Designing a minibinder against an Ideonella acyl-CoA thioesterase

This site on an Ideonella acyl-CoA thioesterase poses two chemical problems at once. An exposed strand edge offers backbone groups that need precisely placed hydrogen-bond partners, while the neighbouring helix mixes aromatic and aliphatic side chains with polar and acidic ones. The starting design, a 66-residue minibinder, met the edge with its third strand and the adjacent surface with its second helix. All structures here are models, and the changes in binding are estimates that have not been tested experimentally.

Target sequence: MVPSLTPPSNQPLFEARRQVRFGDCDPAGIVYYPRYMDLINSVIEDWWAQAGLSWHAELPRRGLFTPLSHLETQFLRPSRMGDTLTATLWVESLQRSSIRLQLLLSAPGPHQERLVARVRQVCVDRDTQAPCAWPRDVRAQLSTWLPGAQPAG

Starting binder: MESIEEVVELFPRGRRSFRLKVGDIDIRIERDPNTLTVRVDMSDPRSYRRAQLLLHKILRFLSAFN

Backbone model:
């Protein structure tokens, strides 16, 4: 089975929309690969902000940052200038010092998957530059995005 | 110190995969008839920005041969 082409129905999802622009495209009007990477990074950043743990405020205030340690991207279909894309992101798992996210980029209609991505981010202490455990309040916030998450979880 | 330990020519016609390892950054790319798969691993969090820049250059090159 091809992993994760359909967002799960049993956990919170984050959605964002992205407009394909002239500057994202090659001369034939097709989005080139580096622009997708910028788009993915921006969606992840927006999700962290939605989770109350923005890269520019809450994480730095705690002396933390969350670099990627793993990225896997499958490019499935080209996107064209003028397309409106929906990015859907969800938490796959939460470990002591890391988090795994999945992202689907799609367009309207059947079989409109453009790309799927899986990333791992590591909780890193800014002073030591080494992995560290999520602080309890941070872990609690992230846990609300897990499969089957409930207010009691 | 800027270190690029190995640069491998990317995807002459006919090749379906390659791997590039620069320090702790490991990039693997595979092309199937209908998909392009990119995997990046790094063990040192300080390599994150360099890995992003390297990947960006590789992906721009790949777009030219789409």

Each variant was made from the current lead, the best design up to that point, and every mutation is in the binder.

Arg39→Ile + Gln52→Arg + Asn66→Gln was predicted to bind more tightly than the start and became the current lead. Ile39 gave up a salt bridge to target Glu72 but still lay against it. On the binder helix, Arg52 formed a salt bridge with target Asp38, where glutamine had only grazed Asn41. At the C terminus, Gln66 traded a hydrogen bond with target Tyr33 for one to the Val31 backbone, while resting against Tyr33. Longer side chains may have reached better partners, though no single mutation can be credited.

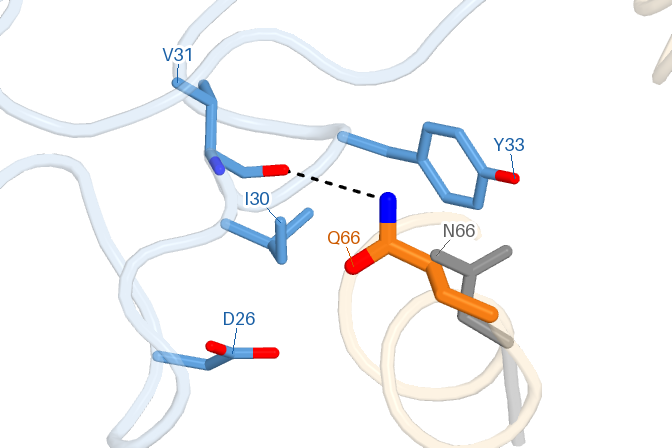
Asn66→Gln near target Ile30, Val31 and Tyr33, with the old side chain gray, the new one orange and target residues blue. Only one of the repeated predictions is pictured each time, with dashes for its possible hydrogen bonds; the discussion ignores those that don't recur across predictions.

Arg31→Gln + Val38→Ile + Met42→Leu + Ser63→Gln was expected to reduce affinity sharply. The strand pairing survived, and Ile38 added contact with target Phe75, but Leu42 lost methionine's packing against target Leu68 and Ser69. Gln63 lost serine's hydrogen bond to the target Tyr33 backbone, and nearby binder residues shed contacts too. Loosening at both sites is a plausible cause.

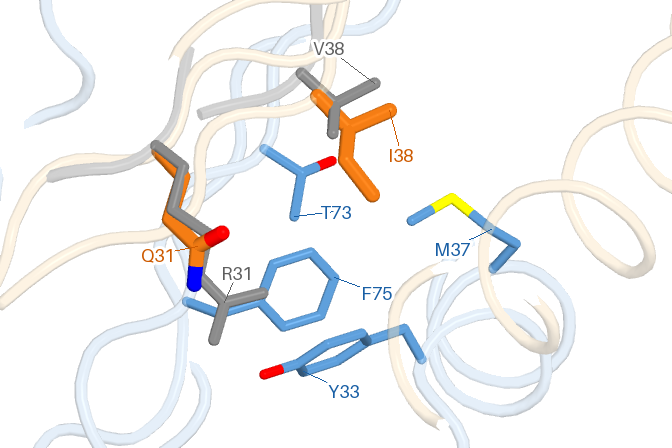
Val38→Ile and Arg31→Gln with target Tyr33, Met37, Thr73 and Phe75.

Tyr48→Phe left predicted binding about the same and was not kept. Removing the hydroxyl cost a hydrogen bond to target Asn41, while the ring stayed against Pro67 and Leu68. That bond apparently contributed little, as is common when water can substitute.

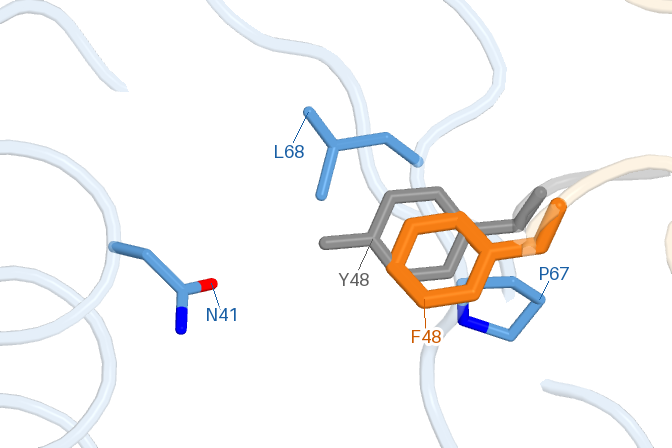
Tyr48→Phe beside target Asn41, Pro67 and Leu68.

Asn34→Trp made no appreciable difference to expected affinity, so the lead stood. Both residues only brushed target Phe75 and Leu76 from a binder loop, suggesting that the large ring found nowhere to bury itself.

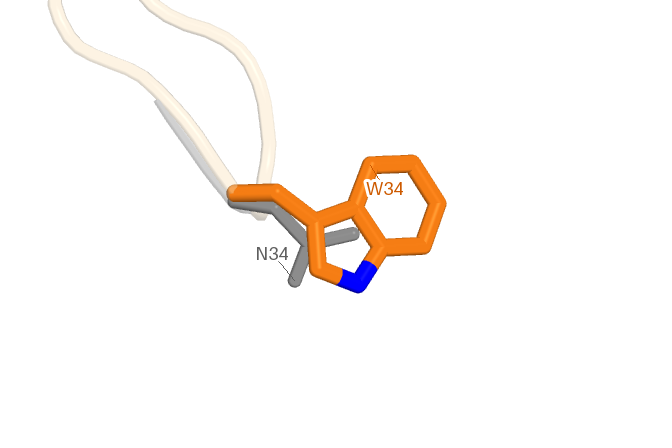
Asn34→Trp, with no target residue near enough to draw.

With Leu36→Ile + Thr37→Gly + Leu59→Ala, the design was predicted to bind much more weakly. Ile36 preserved leucine's contacts, but Gly37 had no side chain to lay against target Gln74, and glycine generally destabilizes strands. Leu59 had spanned target Tyr33, Pro34 and Met37, whereas alanine reached only Pro34. Binder Ser63 and Gln66 also lost their hydrogen bonds to the target backbone. Either truncation could have been responsible.

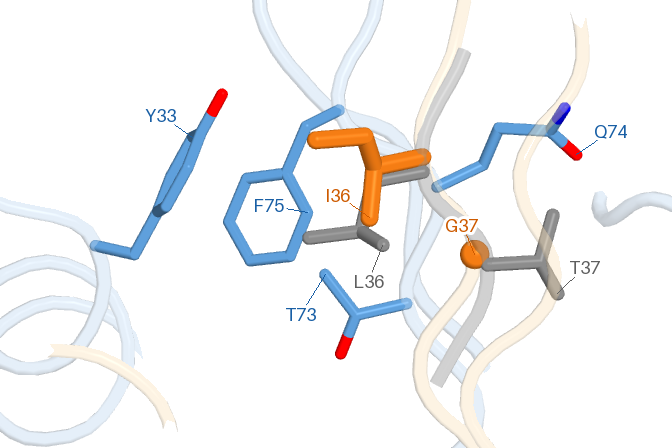
Leu36→Ile and Thr37→Gly with target Tyr33, Thr73, Gln74 and Phe75.

Asp41→Glu + Arg46→Lys + Leu59→Ala was also expected to reduce affinity greatly. The two conservative mutations retained their target partners, His70 and Gln129. Ala59 touched target Tyr32 and Pro34 but again lost Tyr33 and Met37, and binder His56, Arg60 and Ser63 lost packing. This points to Leu59 as a hydrophobic anchor, although it was never mutated alone.

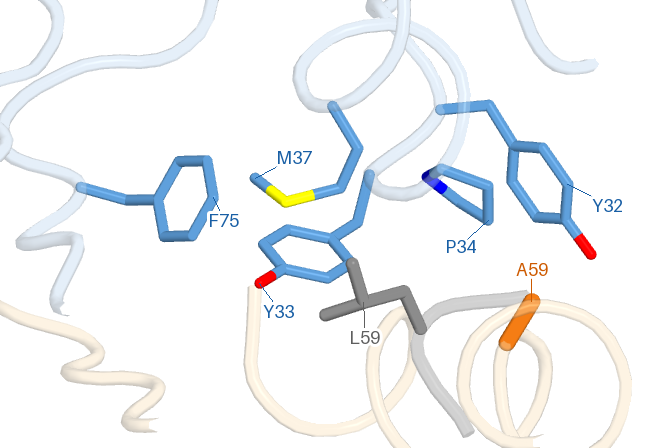
Leu59→Ala among target Tyr32, Tyr33, Pro34, Met37 and Phe75.

For Asn34→His + Pro45→Arg + Leu55→Ile + Leu62→Ala, the prediction was much weaker binding. His34 stayed peripheral, Ile55 drew back from target Met37, and Ala62 still touched target Tyr33. Arg45 gained contacts, including hydrogen bonds to target Gln129, while binder Arg46 lost that partner. The contacts do not clearly explain so large a drop. Losing proline near the start of the helix or trimming its hydrophobic face may have mattered.

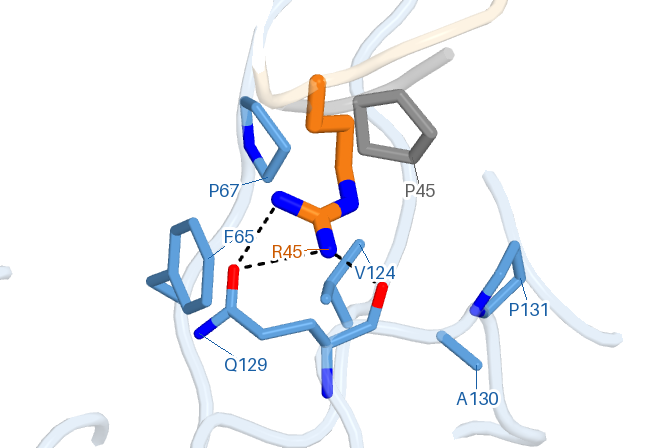
Pro45→Arg with target Phe65, Pro67, Val124, Gln129 and Pro131.

Tyr48→Glu was expected to enhance affinity and was carried into the current lead. Glutamate kept contact with target Pro67 and Leu68 and added a hydrogen bond to the Leu68 backbone. Binder Arg52 meanwhile left its salt bridge with target Asp38 to hydrogen-bond with Asn41, tyrosine's former partner. A carboxylate is a good acceptor for a backbone NH, which may explain its advantage over both aromatic residues.

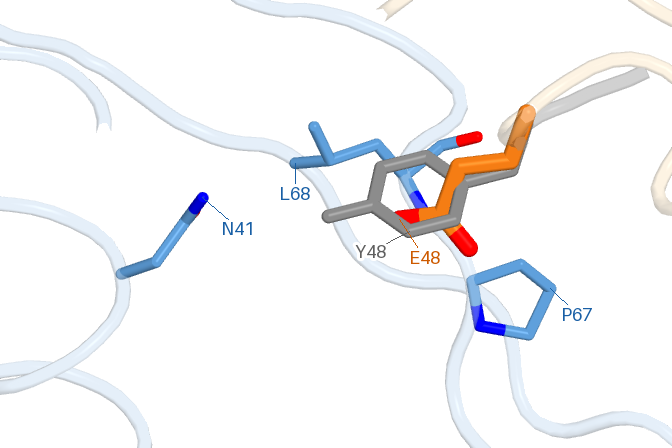
Tyr48→Glu beside target Asn41, Pro67 and Leu68.

The variant Val38→Ile + Val40→Ser + Leu59→Arg + Ser63→Ala was predicted to bind far more weakly. Positions 38 and 40 kept their strand hydrogen bonds, though binder Thr37 and Met42 lost packing. Arg59 reached target Asp38 for a salt bridge but abandoned Tyr33 and Phe75, and Ala63 could not hydrogen-bond to the Tyr33 backbone. The new charge pair seemingly could not repay these losses.

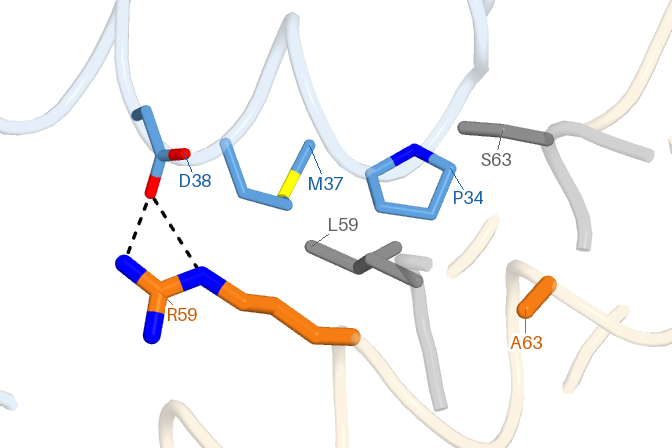
Leu59→Arg and Ser63→Ala near target Pro34, Met37 and Asp38, with the old binder superimposed on the new pose.

Val40→Tyr + Asp41→Pro + His56→Phe + Leu59→Arg brought a large fall in expected affinity. The variant could not be placed reliably on the target, so its contacts are unknown. Proline fits poorly within a strand, and the larger side chains may have crowded the interface, but both ideas are conjecture.

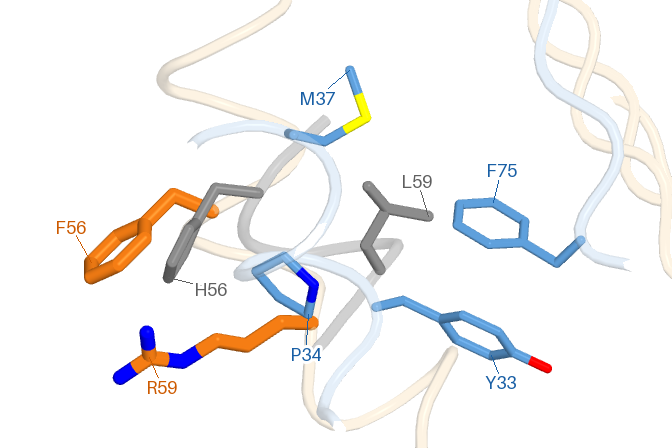
Leu59→Arg and His56→Phe near target Tyr33, Pro34, Met37 and Phe75, with the variant superimposed on the earlier design's pose.

Val40→Leu was predicted to bind about as tightly as the current lead and was not adopted. Both residues engaged target Leu71 through a backbone hydrogen bond. New contacts elsewhere, from binder Val38 to target Phe75 and binder Pro45 to target Pro67, brought no evident benefit.

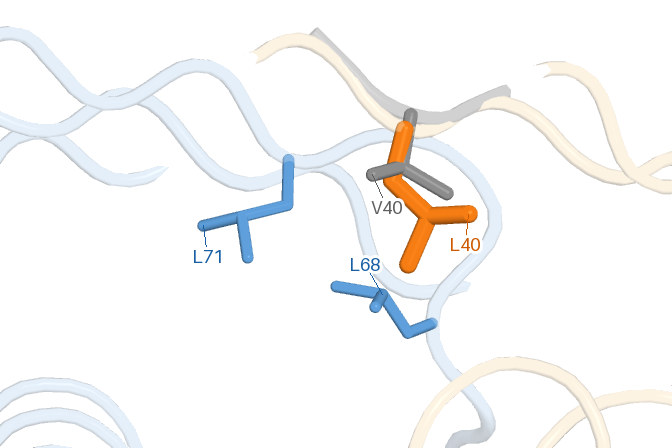
Val40→Leu beside target Leu68 and Leu71.

Val38→His was expected to reduce affinity severely. Valine had paired with the backbone of target Thr73, and with histidine no dependable binding arrangement emerged. A backbone contact evidently does not leave the side chain free to vary. A polar ring may fit badly where the binder strand meets target Tyr33 and Phe75.

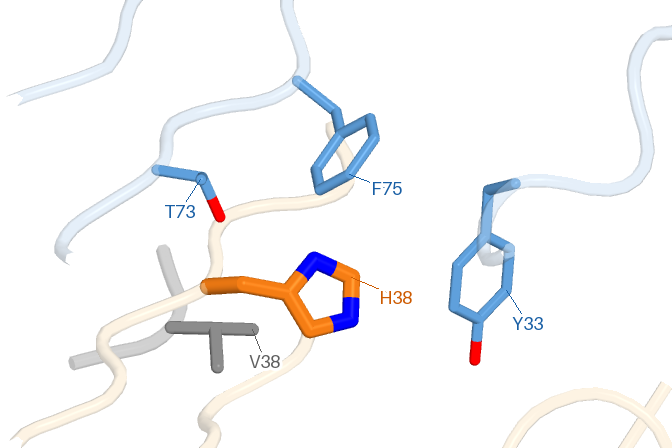
Val38→His with target Tyr33, Thr73 and Phe75.

Met1→Asn + Glu30→Arg + Val40→Leu + His56→Arg was predicted to bind more tightly, and all four mutations entered the current lead. Positions 1 and 30 had no persistent target contact, and Leu40 kept its backbone bond to target Leu71. Arg56 retained histidine's contact with target Pro34 and added a salt bridge to Asp38, which binder Arg52 had earlier vacated. Since Val40→Leu alone was neutral, Arg56 is the likeliest contributor, though it was not isolated.

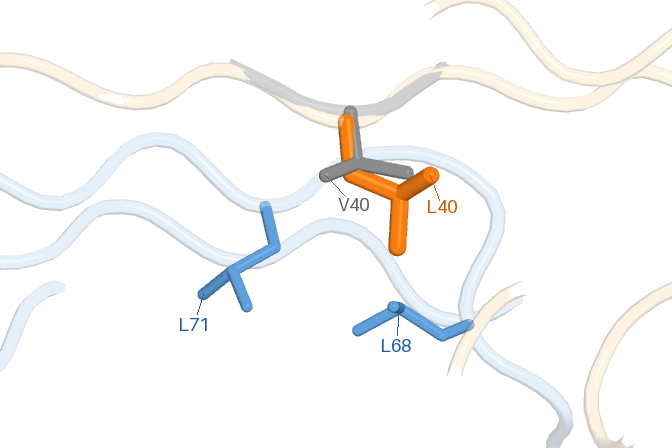
Val40→Leu shown with target Leu68 and Leu71.

Ser63→Glu gave a design predicted to bind more weakly. Glutamate stayed against target Tyr32 but lost the hydrogen bond to the Tyr33 backbone. Binder Leu59 and Leu62 also lost contact with target Phe75 and Tyr33, respectively. The longer, charged side chain may have kept the helix from seating closely.

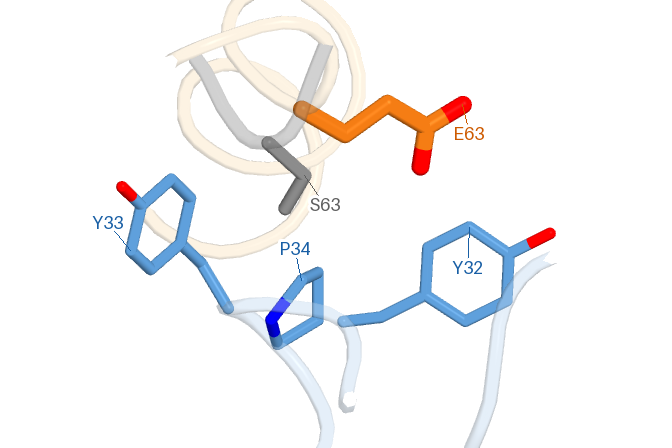
Ser63→Glu beside target Tyr32, Tyr33 and Pro34.

Ile4→Val + Met42→Ile + Ser63→Glu was likewise expected to reduce affinity. Val4 made no lasting target contact, and Ile42 kept its backbone bond to target Ser69 but packed only against Leu68. This time Glu63 did hydrogen-bond to the target Tyr33 backbone, yet binder Leu59 again lost target Phe75. Serine's advantage therefore probably involves its small size or neutrality, beyond the bond itself.

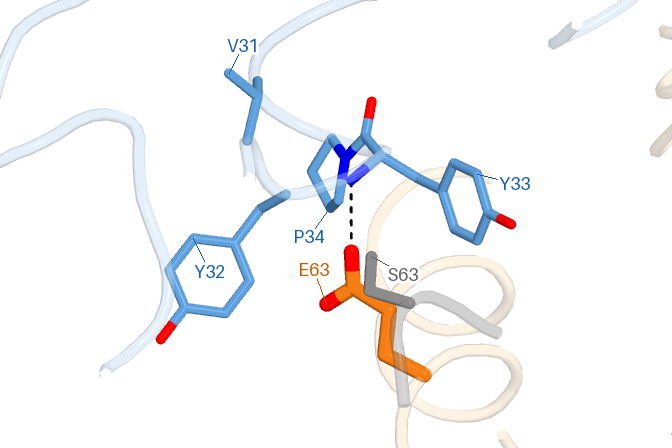
Ser63→Glu with target Val31, Tyr32, Tyr33 and Pro34.

Combining Thr35→Ile + Ile39→Val + Glu48→Gln lowered predicted affinity. The contacts offer little explanation: all three positions kept their partners, Ile35 added target Leu76, and the only packing lost was between binder Asp41 and target His70. Neutral Gln48 might bond less strongly to the target Leu68 backbone than glutamate does, but the strand mutations could also be responsible.

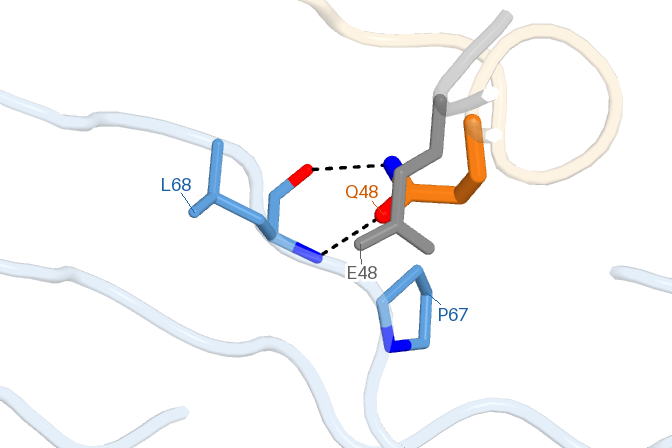
Glu48→Gln beside target Pro67 and Leu68.

Leu36→Ala + Glu48→Asp + Arg56→Gln was predicted to bind much more weakly. Ala36 still touched target Tyr33 and Phe75, though with far less hydrophobic surface to offer. Asp48 held the backbone bond to target Leu68 but no longer packed against that residue, and Gln56 lost the salt bridge to target Asp38. Several losses probably added up.

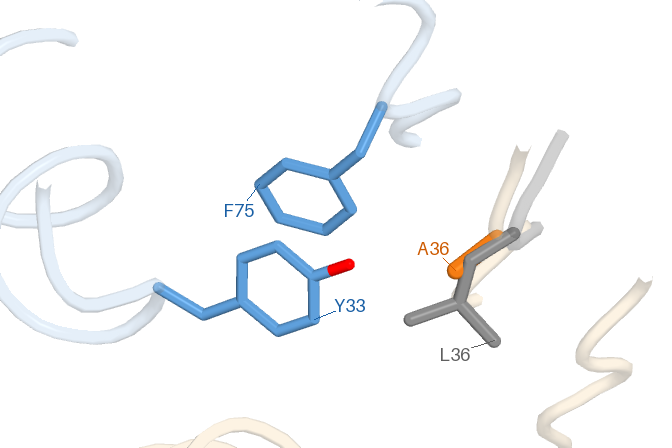
Leu36→Ala with target Tyr33 and Phe75.

With Thr37→Trp + Asp41→Lys + Glu48→Ala + Ser63→Asp, expected affinity fell steeply. Trp37 added contact with target Pro3, but Lys41 lost the hydrogen bond to target His70, and Ala48 lost the one to the Leu68 backbone. Asp63 kept serine's hydrogen bond, yet binder Leu59 lost target Phe75, and binder Gln66 let go of target Ile30 and Val31. Extra peripheral packing apparently could not compensate.

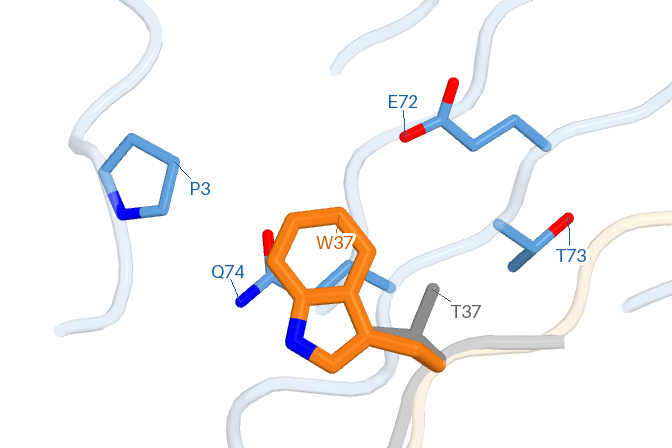
Thr37→Trp near target Pro3, Glu72, Thr73 and Gln74.

Asp41→Leu + Leu62→Met + Gln66→Met was expected to reduce affinity substantially. Leu41 touched target His70 without hydrogen-bonding to it, both methionines only skimmed target Tyr33, and Met66 lost glutamine's hold on Ile30 and the Val31 backbone. Greater hydrophobicity seems to have been a poor exchange for these directional polar contacts.

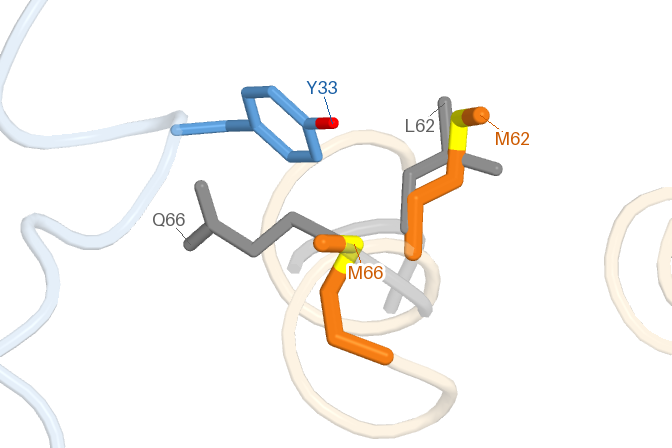
Gln66→Met and Leu62→Met near target Tyr33, with the old binder superimposed on the new pose.

The best design overall carried Met1→Asn + Glu30→Arg + Arg39→Ile + Val40→Leu + Tyr48→Glu + Gln52→Arg + His56→Arg + Asn66→Gln. It was predicted to bind much more tightly than the start, and its interface was modelled with confidence.

Final binder: NESIEEVVELFPRGRRSFRLKVGDIDIRIRRDPNTLTVILDMSDPRSERRARLLLRKILRFLSAFQ

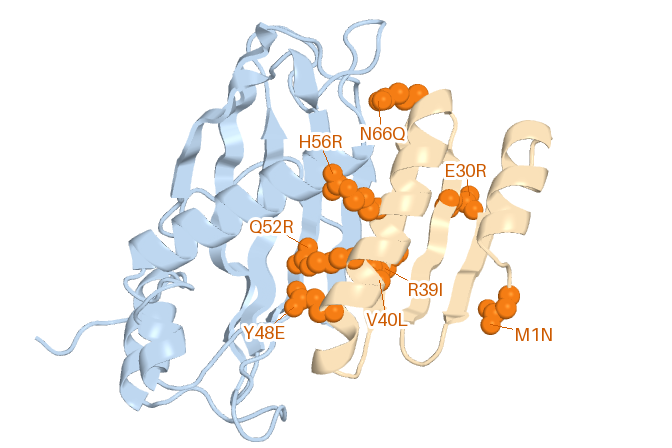
The final complex, with the target pale blue, the binder pale orange and side chains that differ from the start as orange spheres.

For this target, the predictions favor a binder strand whose residues 36, 38, 40 and 42 pair with the backbones of target Phe75, Thr73, Leu71 and Ser69. The preferred side chains are nonpolar: leucine at 36, valine at 38, valine or leucine at 40, and methionine at 42. Between them, Asp41 supplies a hydrogen bond to target His70.

On the binder helix, they favor Leu59 and Leu62 over the hydrophobic patch around target Tyr33, with a small serine at 63. Around that core, they favor polar side chains long enough to reach specific target partners: Glu48 to the Leu68 backbone, Arg52 to Asn41, Arg56 to Asp38 and Gln66 to the Val31 backbone. Single mutations support the choices at 38, 40, 48 and 63, while the rest are inferred from combinations.

The predictions disfavor histidine at 38 and glutamate at 63. With less certainty, they also argue against glycine or proline in the pairing strand, shrinking the interface leucines, placing a charge at 59, and replacing the hydrogen-bonding residues at 41 and 66 with hydrophobic ones.